# Substitutions in a minibinder against a UPF0058 family protein

The target is a UPF0058 family protein from Natrialbaceae.

Target sequence: MKKQSLVYMHGLLVQIRNELRDCGDVPADAYGEYDERNVSPMSVHRRKGAHGEAIGLLGEGILRTIAHQRDENELEKRERPLPSRVDGWELPDQ

Starting binder: SDEAKKAIKNIISLLSSKALKEQVEKALEVLDGKELEYVIPILKVHVVARIIFKNNKDSVSKKEFDKYLEGFREALEKILKDDDDDD

Modelled complex:
């Protein structure tokens, strides 16, 4: 893969991470290793392999964030029972 | 490939962010067909995650969601393998 394409993929993943942060909780250390590398899509002077490592670390952080937000969403459904089932009654299906 | 471009154009309509839409539209111009095939599972997992977070229904089972996560992981592995082949 060309370096320019890899840098572009890196930028796409950063945008996805930013949007996931805006939508919900992020695990405390999801992006710690990514941040330690200090390689961003704007680090165009860094070698292609550095961007490849950053993509791998960033991808793992994204996977952990998505899994966490899925589990958080399931917990919210439990903690907020449907009002239709309060007092022993049940709403019609749909 | 033309199939990859068509798939990505369909996914763009499901994105809520103008910034992400613009980046994906640029990807269609900058990335080749093989590289665009890596973008598809990346975007799919993002869209499914957004639907689950915003939708109070269980429209996607845990097994189906794990399938999307695995597709994302496989795409990352292919990107990194394709990078190694250029050394």
């Amino acid at each position: 893969m060309k370096k320019q394409s890899l840098v572009y993929m890196h930028g796409l993943l950063v945008q996805i991470r930013n949007e996931l942060r805006d939508c919900g909780d992020v695990p405390a250390d999801a992006y710690g290793e990514y941040d330690e590398r200090n390689v961003s899509p704007m680090s165009v002077h860094r070698r292609k392999g550095a961007h490849g490592e950053a993509i791998g670390l960033l991808g793992e952080g994204i996977l952990r964030t998505i899994a966490h937000q899925r589990d958080e969403n399931e917990l919210e459904k439990r903690e907020r029972p449907l009002p239709s089932r309060v007092d022993g009654w049940e709403l019609p299906d749909q | 490939s033309d199939e990859a471009k068509k798939a990505i154009k369909n996914i763009i309509s499901l994105l809520s962010s103008k910034a992400l839409k613009e980046q994906v539209e640029k990807a269609l111009e900058v990335l080749d067909g093989k590289e665009l095939e890596y973008v598809i599972p990346i975007l799919k997992v993002h869209v499914v995650a957004r639907i689950i977070f915003k939708n109070n229904k269980d429209s996607v089972s845990k097994k189906e969601f794990d399938k999307y996560l695995e597709g994302f992981r496989e795409a990352l592995e292919k990107i990194l393998k394709d990078d190694d082949d250029d050394d």

All structures and binding outcomes here come from a model, and none has been measured.

## Trial 1

What does D83A do in helix 4 of the starting binder?

Prediction: The variant is more likely to bind, by the model, and becomes the current lead. Asp83 forms a salt bridge with target Lys48. Alanine gives that up, but touches target Leu6 and hydrogen-bonds to Lys48 through its own backbone, while binder Leu80 gains target Ile55. A small nonpolar residue may let the helix settle against this hydrophobic surface.

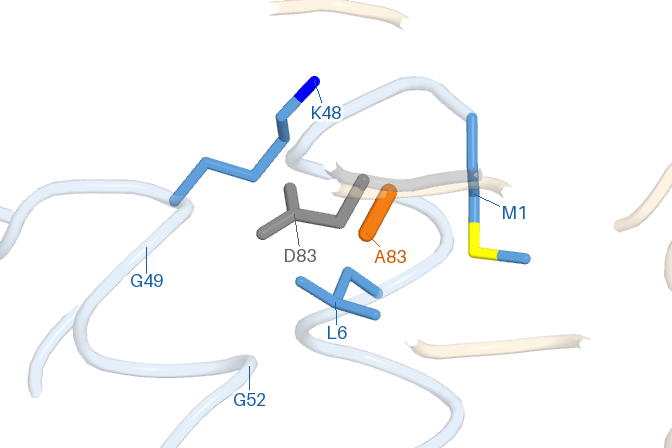
D83A near target Met1, Leu6 and Lys48, with the old side chain gray, the new one orange and target residues blue. In every panel, a dashed line is a polar contact in that particular model; the text follows the consensus of the predictions, so the two can differ.

## Trial 2

How does S17Q, in a binder loop, compare with the current lead?

Prediction: By the model, it is less likely to bind and is dropped. Ser17 hydrogen-bonds to target Glu19, whereas glutamine only rests against it. The longer side chain probably cannot place its donor as well.

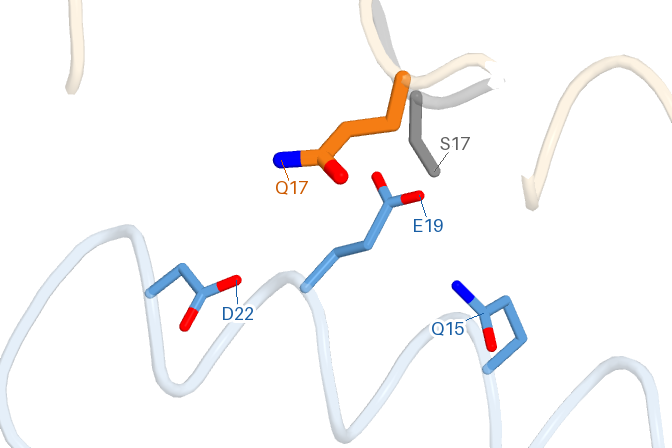
S17Q beside target Gln15, Glu19 and Asp22.

## Trial 3

What follows from L20I/R73H, in binder helices 2 and 4?

Prediction: The pair is less likely to bind, by the model, and is discarded. Ile20 keeps leucine's contacts with target Gln15 and Glu19 and adds Ile16. His73, like arginine, touches target Leu63. However, the binder shifts, and its Ser17 loses the hydrogen bond to Glu19. That may matter, but neither substitution can be singled out.

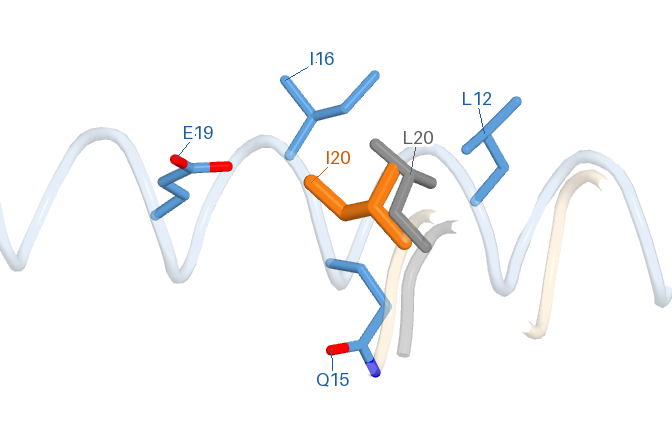
L20I among target Leu12, Gln15, Ile16 and Glu19.

## Trial 4

What happens with F72Y in binder helix 4?

Prediction: The modelled chance of binding is about the same, so the current lead stays. Phe72 lies against target Leu13, Gly59, Ile62 and Leu63. Tyrosine loses Leu13 but hydrogen-bonds to the Gly59 backbone, perhaps offsetting the cost of a hydroxyl in this nonpolar patch.

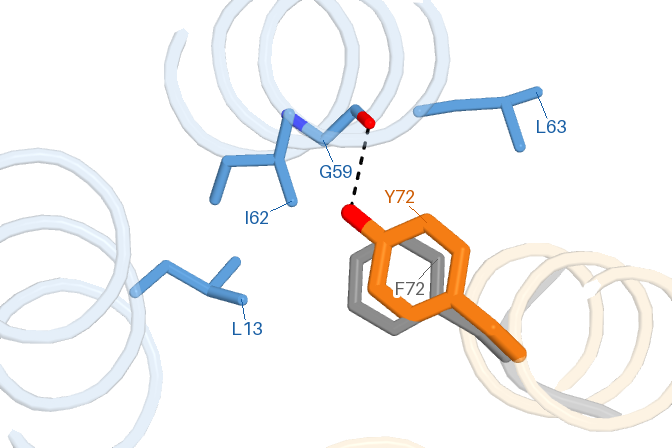
F72Y with target Leu13, Gly59, Ile62 and Leu63.

## Trial 5

How does Q23L fare in binder helix 2?

Prediction: It is about as likely to bind, by the model, and is not kept. Leucine retains glutamine's contact with target Gln15, though the backbone hydrogen bond to target Tyr8 disappears. A polar side chain seems optional here.

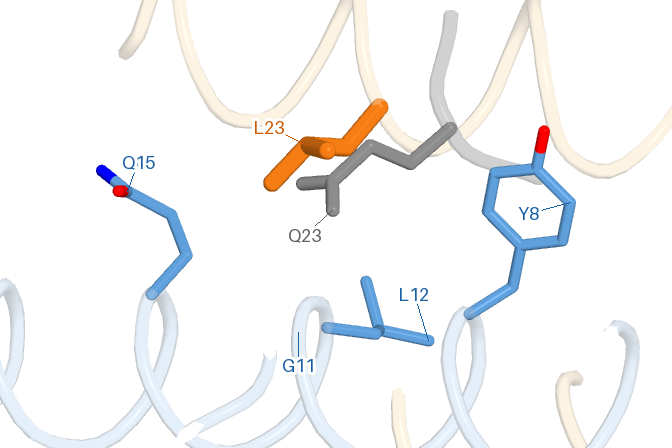
Q23L near target Tyr8, Gly11, Leu12 and Gln15.

## Trial 6

What is the effect of V24M/H46Y, in binder helices 2 and 3?

Prediction: The model finds this variant less likely to bind, and it is set aside. Met24 leans on target Leu12, which valine only grazes. Tyr46 keeps target Ile16 and reaches target Leu20, but replaces histidine's hydrogen bond to Glu19 with simple contact. Losing that bond may outweigh the added packing, though the substitutions are not tested separately.

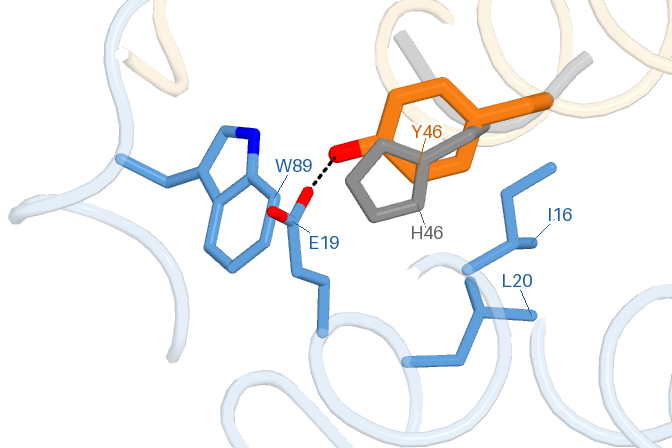
H46Y with target Ile16, Glu19, Leu20 and Trp89.

## Trial 7

What does Y38W/D86T do in binder helices 3 and 4?

Prediction: Binding is about as likely as before, by the model, and neither substitution is kept. Trp38 holds tyrosine's contact with target Met1 but loses Met9. Thr86 also stays on Met1 and exchanges aspartate's salt bridge with target Lys48 for hydrogen bonds, which suggests a neutral polar group can serve here.

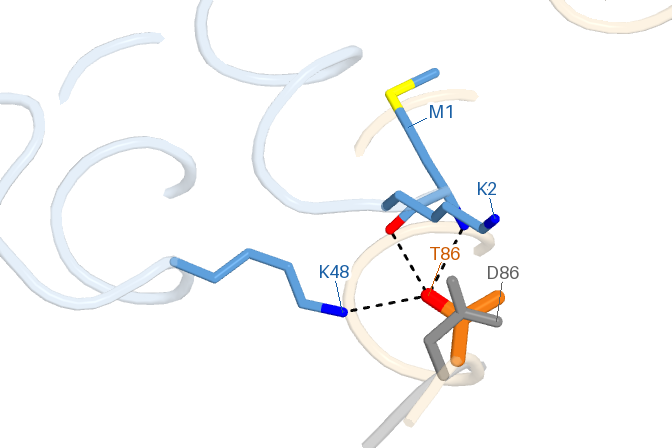
D86T beside target Met1, Lys2 and Lys48.

## Trial 8

What comes of F53M in binder helix 3?

Prediction: The modelled likelihood of binding hardly moves, and the current lead stands. Phe53 spans target Cys23, Ile66, Gln69, Arg70 and Asn73, while methionine retains only Gln69. The contacts do not explain why this loss costs so little.

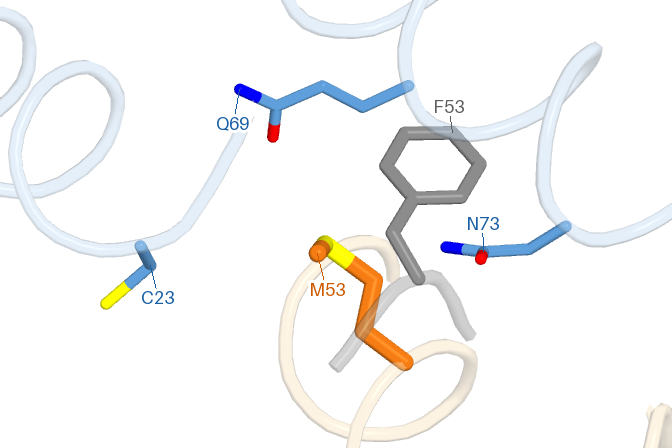
F53M near target Cys23, Gln69 and Asn73, with the old binder overlaid on the new pose.

## Trial 9

How does A27M/K62E, in binder helices 2 and 4, perform?

Prediction: By the model, it is more likely to bind, and it becomes the current lead, with Ala83 retained. Ala27 meets only target Tyr8, whereas methionine's flexible, nonpolar chain also reaches Met9 and Leu12. Lys62 merely brushes target Arg70. Glu62 hydrogen-bonds to it through the binder backbone, but sits near the like-charged target Glu74. Better hydrophobic filling is a plausible cause, although the credit belongs to the pair.

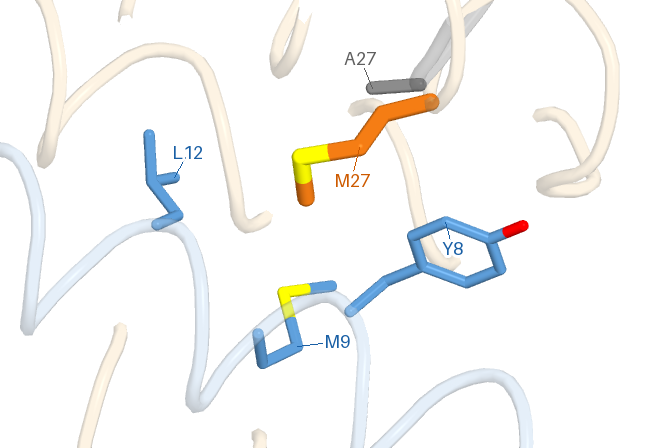
A27M against target Tyr8, Met9 and Leu12.

## Trial 10

What does L31K do in the loop after binder helix 2?

Prediction: The variant is far less likely to bind, by the model, and is dropped. Lysine keeps leucine's contacts with target Ser5 and Tyr8 and even hydrogen-bonds to Ser5, but binder Met27 loses target Leu12. A charge at the edge of this hydrophobic cluster probably unsettles it.

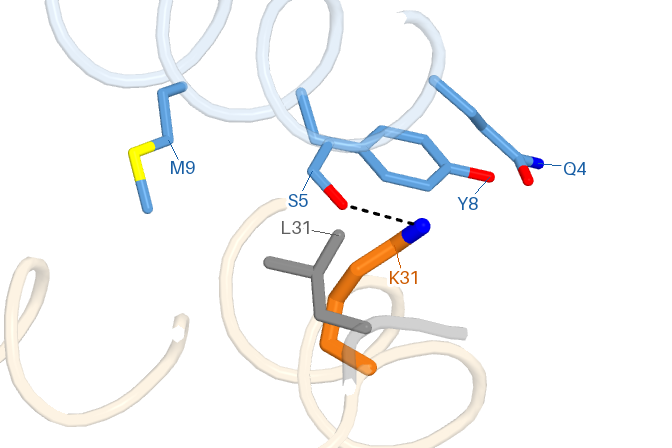
L31K with target Gln4, Ser5, Tyr8 and Met9.

## Trial 11

What is the result of R50M in binder helix 3?

Prediction: The model rates it about as likely to bind, so arginine stays. Arg50 forms salt bridges with target Glu19 and Asp22. Methionine instead lies along target Glu19, Leu20 and Cys23, and binder Lys54 also lets go of Asp22. Nonpolar contact may compensate for the lost charge pairing.

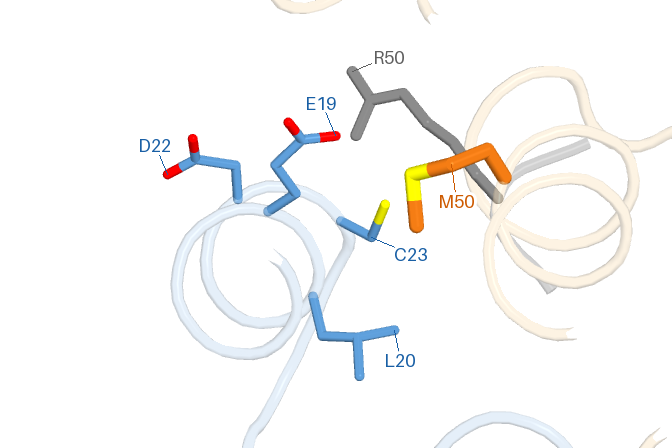
R50M among target Glu19, Leu20, Asp22 and Cys23.

## Trial 12

How does I42V/A83D fare in binder helices 3 and 4?

Prediction: Binding is far less likely, by the model, and both substitutions are discarded. The shorter Val42 keeps target Leu12 but loses Leu13. Asp83 touches target Met1, Leu6 and Lys48 without regaining its original salt bridge. The binder shifts, and its Tyr38 and Val39 leave target Met9. This agrees with trial 1's preference for Ala83, though thinner packing at position 42 may contribute.

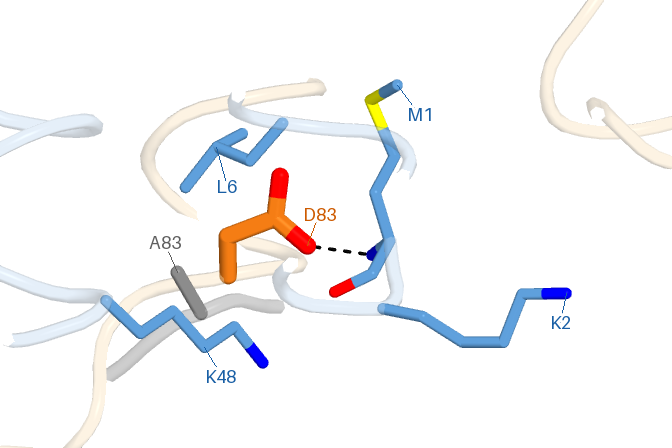
A83D near target Met1, Lys2, Leu6 and Lys48.

## Trial 13

What happens with K57P/D87N, in a binder loop and at the chain's end?

Prediction: The computed chance of binding is essentially unchanged, and the current lead remains. Lys57 touches target Val86, while proline has no lasting partner. Asn87 gives up aspartate's salt bridge with target Lys48. These peripheral contacts may be dispensable, or offset by new ones from binder Lys44 and Val48 to target Trp89.

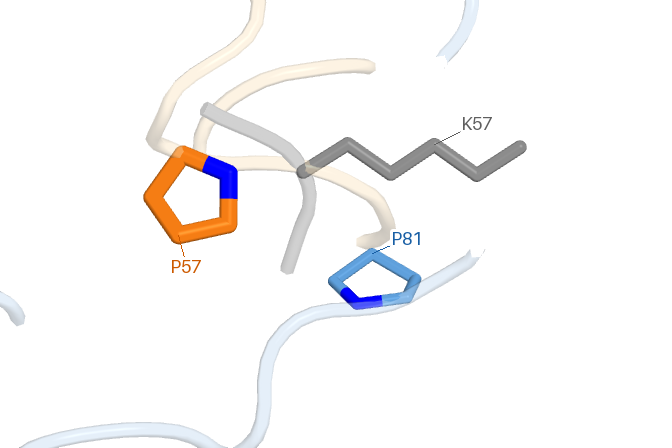
K57P with target Pro81, the old binder overlaid on the new pose.

## Trial 14

What does L76I change in binder helix 4?

Prediction: By the model, it is about equally likely to bind and is not adopted. Isoleucine keeps leucine's contact with target Leu13 and trades Gly59 for Ile55. Either branched hydrophobic side chain appears to fit.

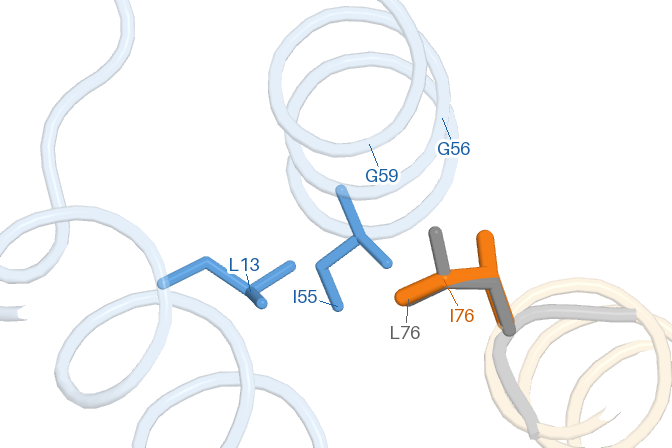
L76I among target Leu13, Ile55, Gly56 and Gly59.

## Trial 15

What follows from F72H in binder helix 4?

Prediction: This variant is less likely to bind, by the model, and is dropped. Like tyrosine in trial 4, histidine hydrogen-bonds to the target's Gly59 backbone, keeps Ile62 and Leu63, and loses Leu13. Unlike tyrosine, it no longer lies against Gly59. Its smaller, more polar ring probably fills the patch less well.

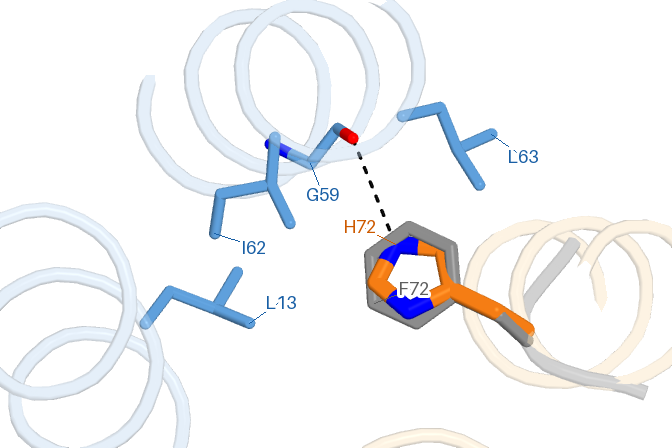
F72H with target Leu13, Gly59, Ile62 and Leu63.

## Trial 16

What is the effect of M27W/E62Y, in binder helices 2 and 4?

Prediction: The model makes this pair far less likely to bind, and it is set aside. Tyr62 removes the like-charge pairing with target Glu74, rests on Arg70 and Glu74, and hydrogen-bonds to Asn73. Trp27 keeps target Tyr8 and Leu12 but loses Met9, and binder Gln23 loses its hold on Tyr8 and Leu12. The rigid indole may fit poorly, though its effect is not isolated.

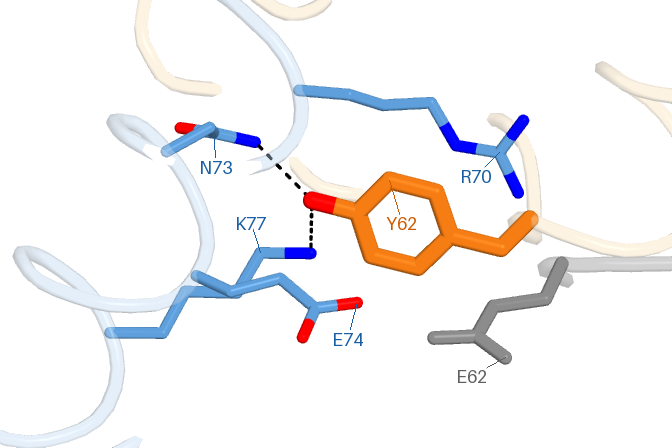
E62Y beside target Arg70, Asn73, Glu74 and Lys77.

## Trial 17

How does L80R fare in binder helix 4?

Prediction: It is less likely to bind, by the model, so leucine stays. Leu80 nestles against target Gly52 and Ile55, whereas arginine only skims Gly52 and Gly56. This glycine-rich surface seems to suit a nonpolar side chain and offers arginine no charged partner.

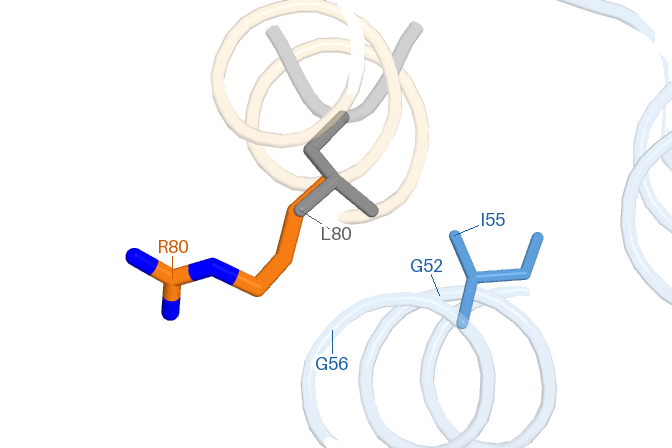
L80R near target Gly52, Ile55 and Gly56.

## Trial 18

What does E62P/F65K do in binder helix 4?

Prediction: The modelled likelihood of binding stays about level, and the pair is not kept. Pro62 loses the backbone hydrogen bond to target Arg70 but also the like-charge pairing with Glu74. Lys65 preserves phenylalanine's contacts with target Ile66 and Arg70 and hydrogen-bonds to the Ile66 backbone. Its long aliphatic stem may stand in for the ring.

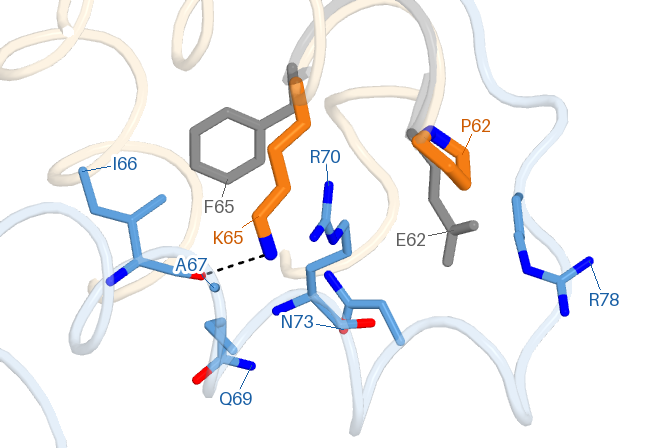
E62P/F65K near target Ile66, Gln69, Arg70 and Asn73, with the old binder overlaid on the new pose.

## What the predictions favor

The best design carries A27M/K62E/D83A. By the model, it is far more likely to bind than the starting binder, and its interface is predicted with confidence.

Final binder: SDEAKKAIKNIISLLSSKALKEQVEKMLEVLDGKELEYVIPILKVHVVARIIFKNNKDSVSEKEFDKYLEGFREALEKILKDADDDD

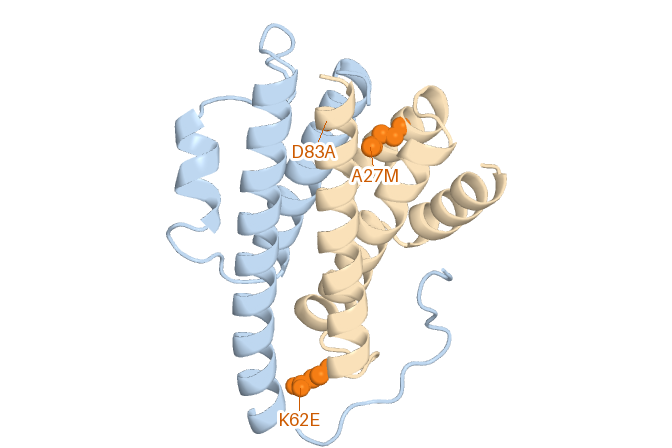
The final complex, with the target pale blue, the binder pale orange and side chains that differ from the start shown as orange spheres.

The predictions favor nonpolar coverage of the target's helices. Binder Met27, Leu31 and Ile42 together cover target Tyr8, Met9, Leu12 and Leu13, though only Leu31 is tested alone. In helix 4, they favor phenylalanine or tyrosine at position 72 against target Gly59, Ile62 and Leu63, leucine or isoleucine at 76, leucine at 80 against Ile55, and a small alanine at 83 beside Leu6.

Among polar contacts, they favor keeping binder Ser17 as a hydrogen-bond donor to target Glu19. Binder positions 23, 50 and 53 tolerate the nonpolar replacements tried, and several salt bridges appear replaceable.

The substitutions to avoid, by the model, are lysine at 31, arginine at 80, aspartate at 83, histidine at 72 and glutamine at 17. Tryptophan at 27, tyrosine at 46 and valine at 42 are suspect on evidence from pairs only. A new hydrogen bond does not appear to justify disturbing this target's hydrophobic contacts.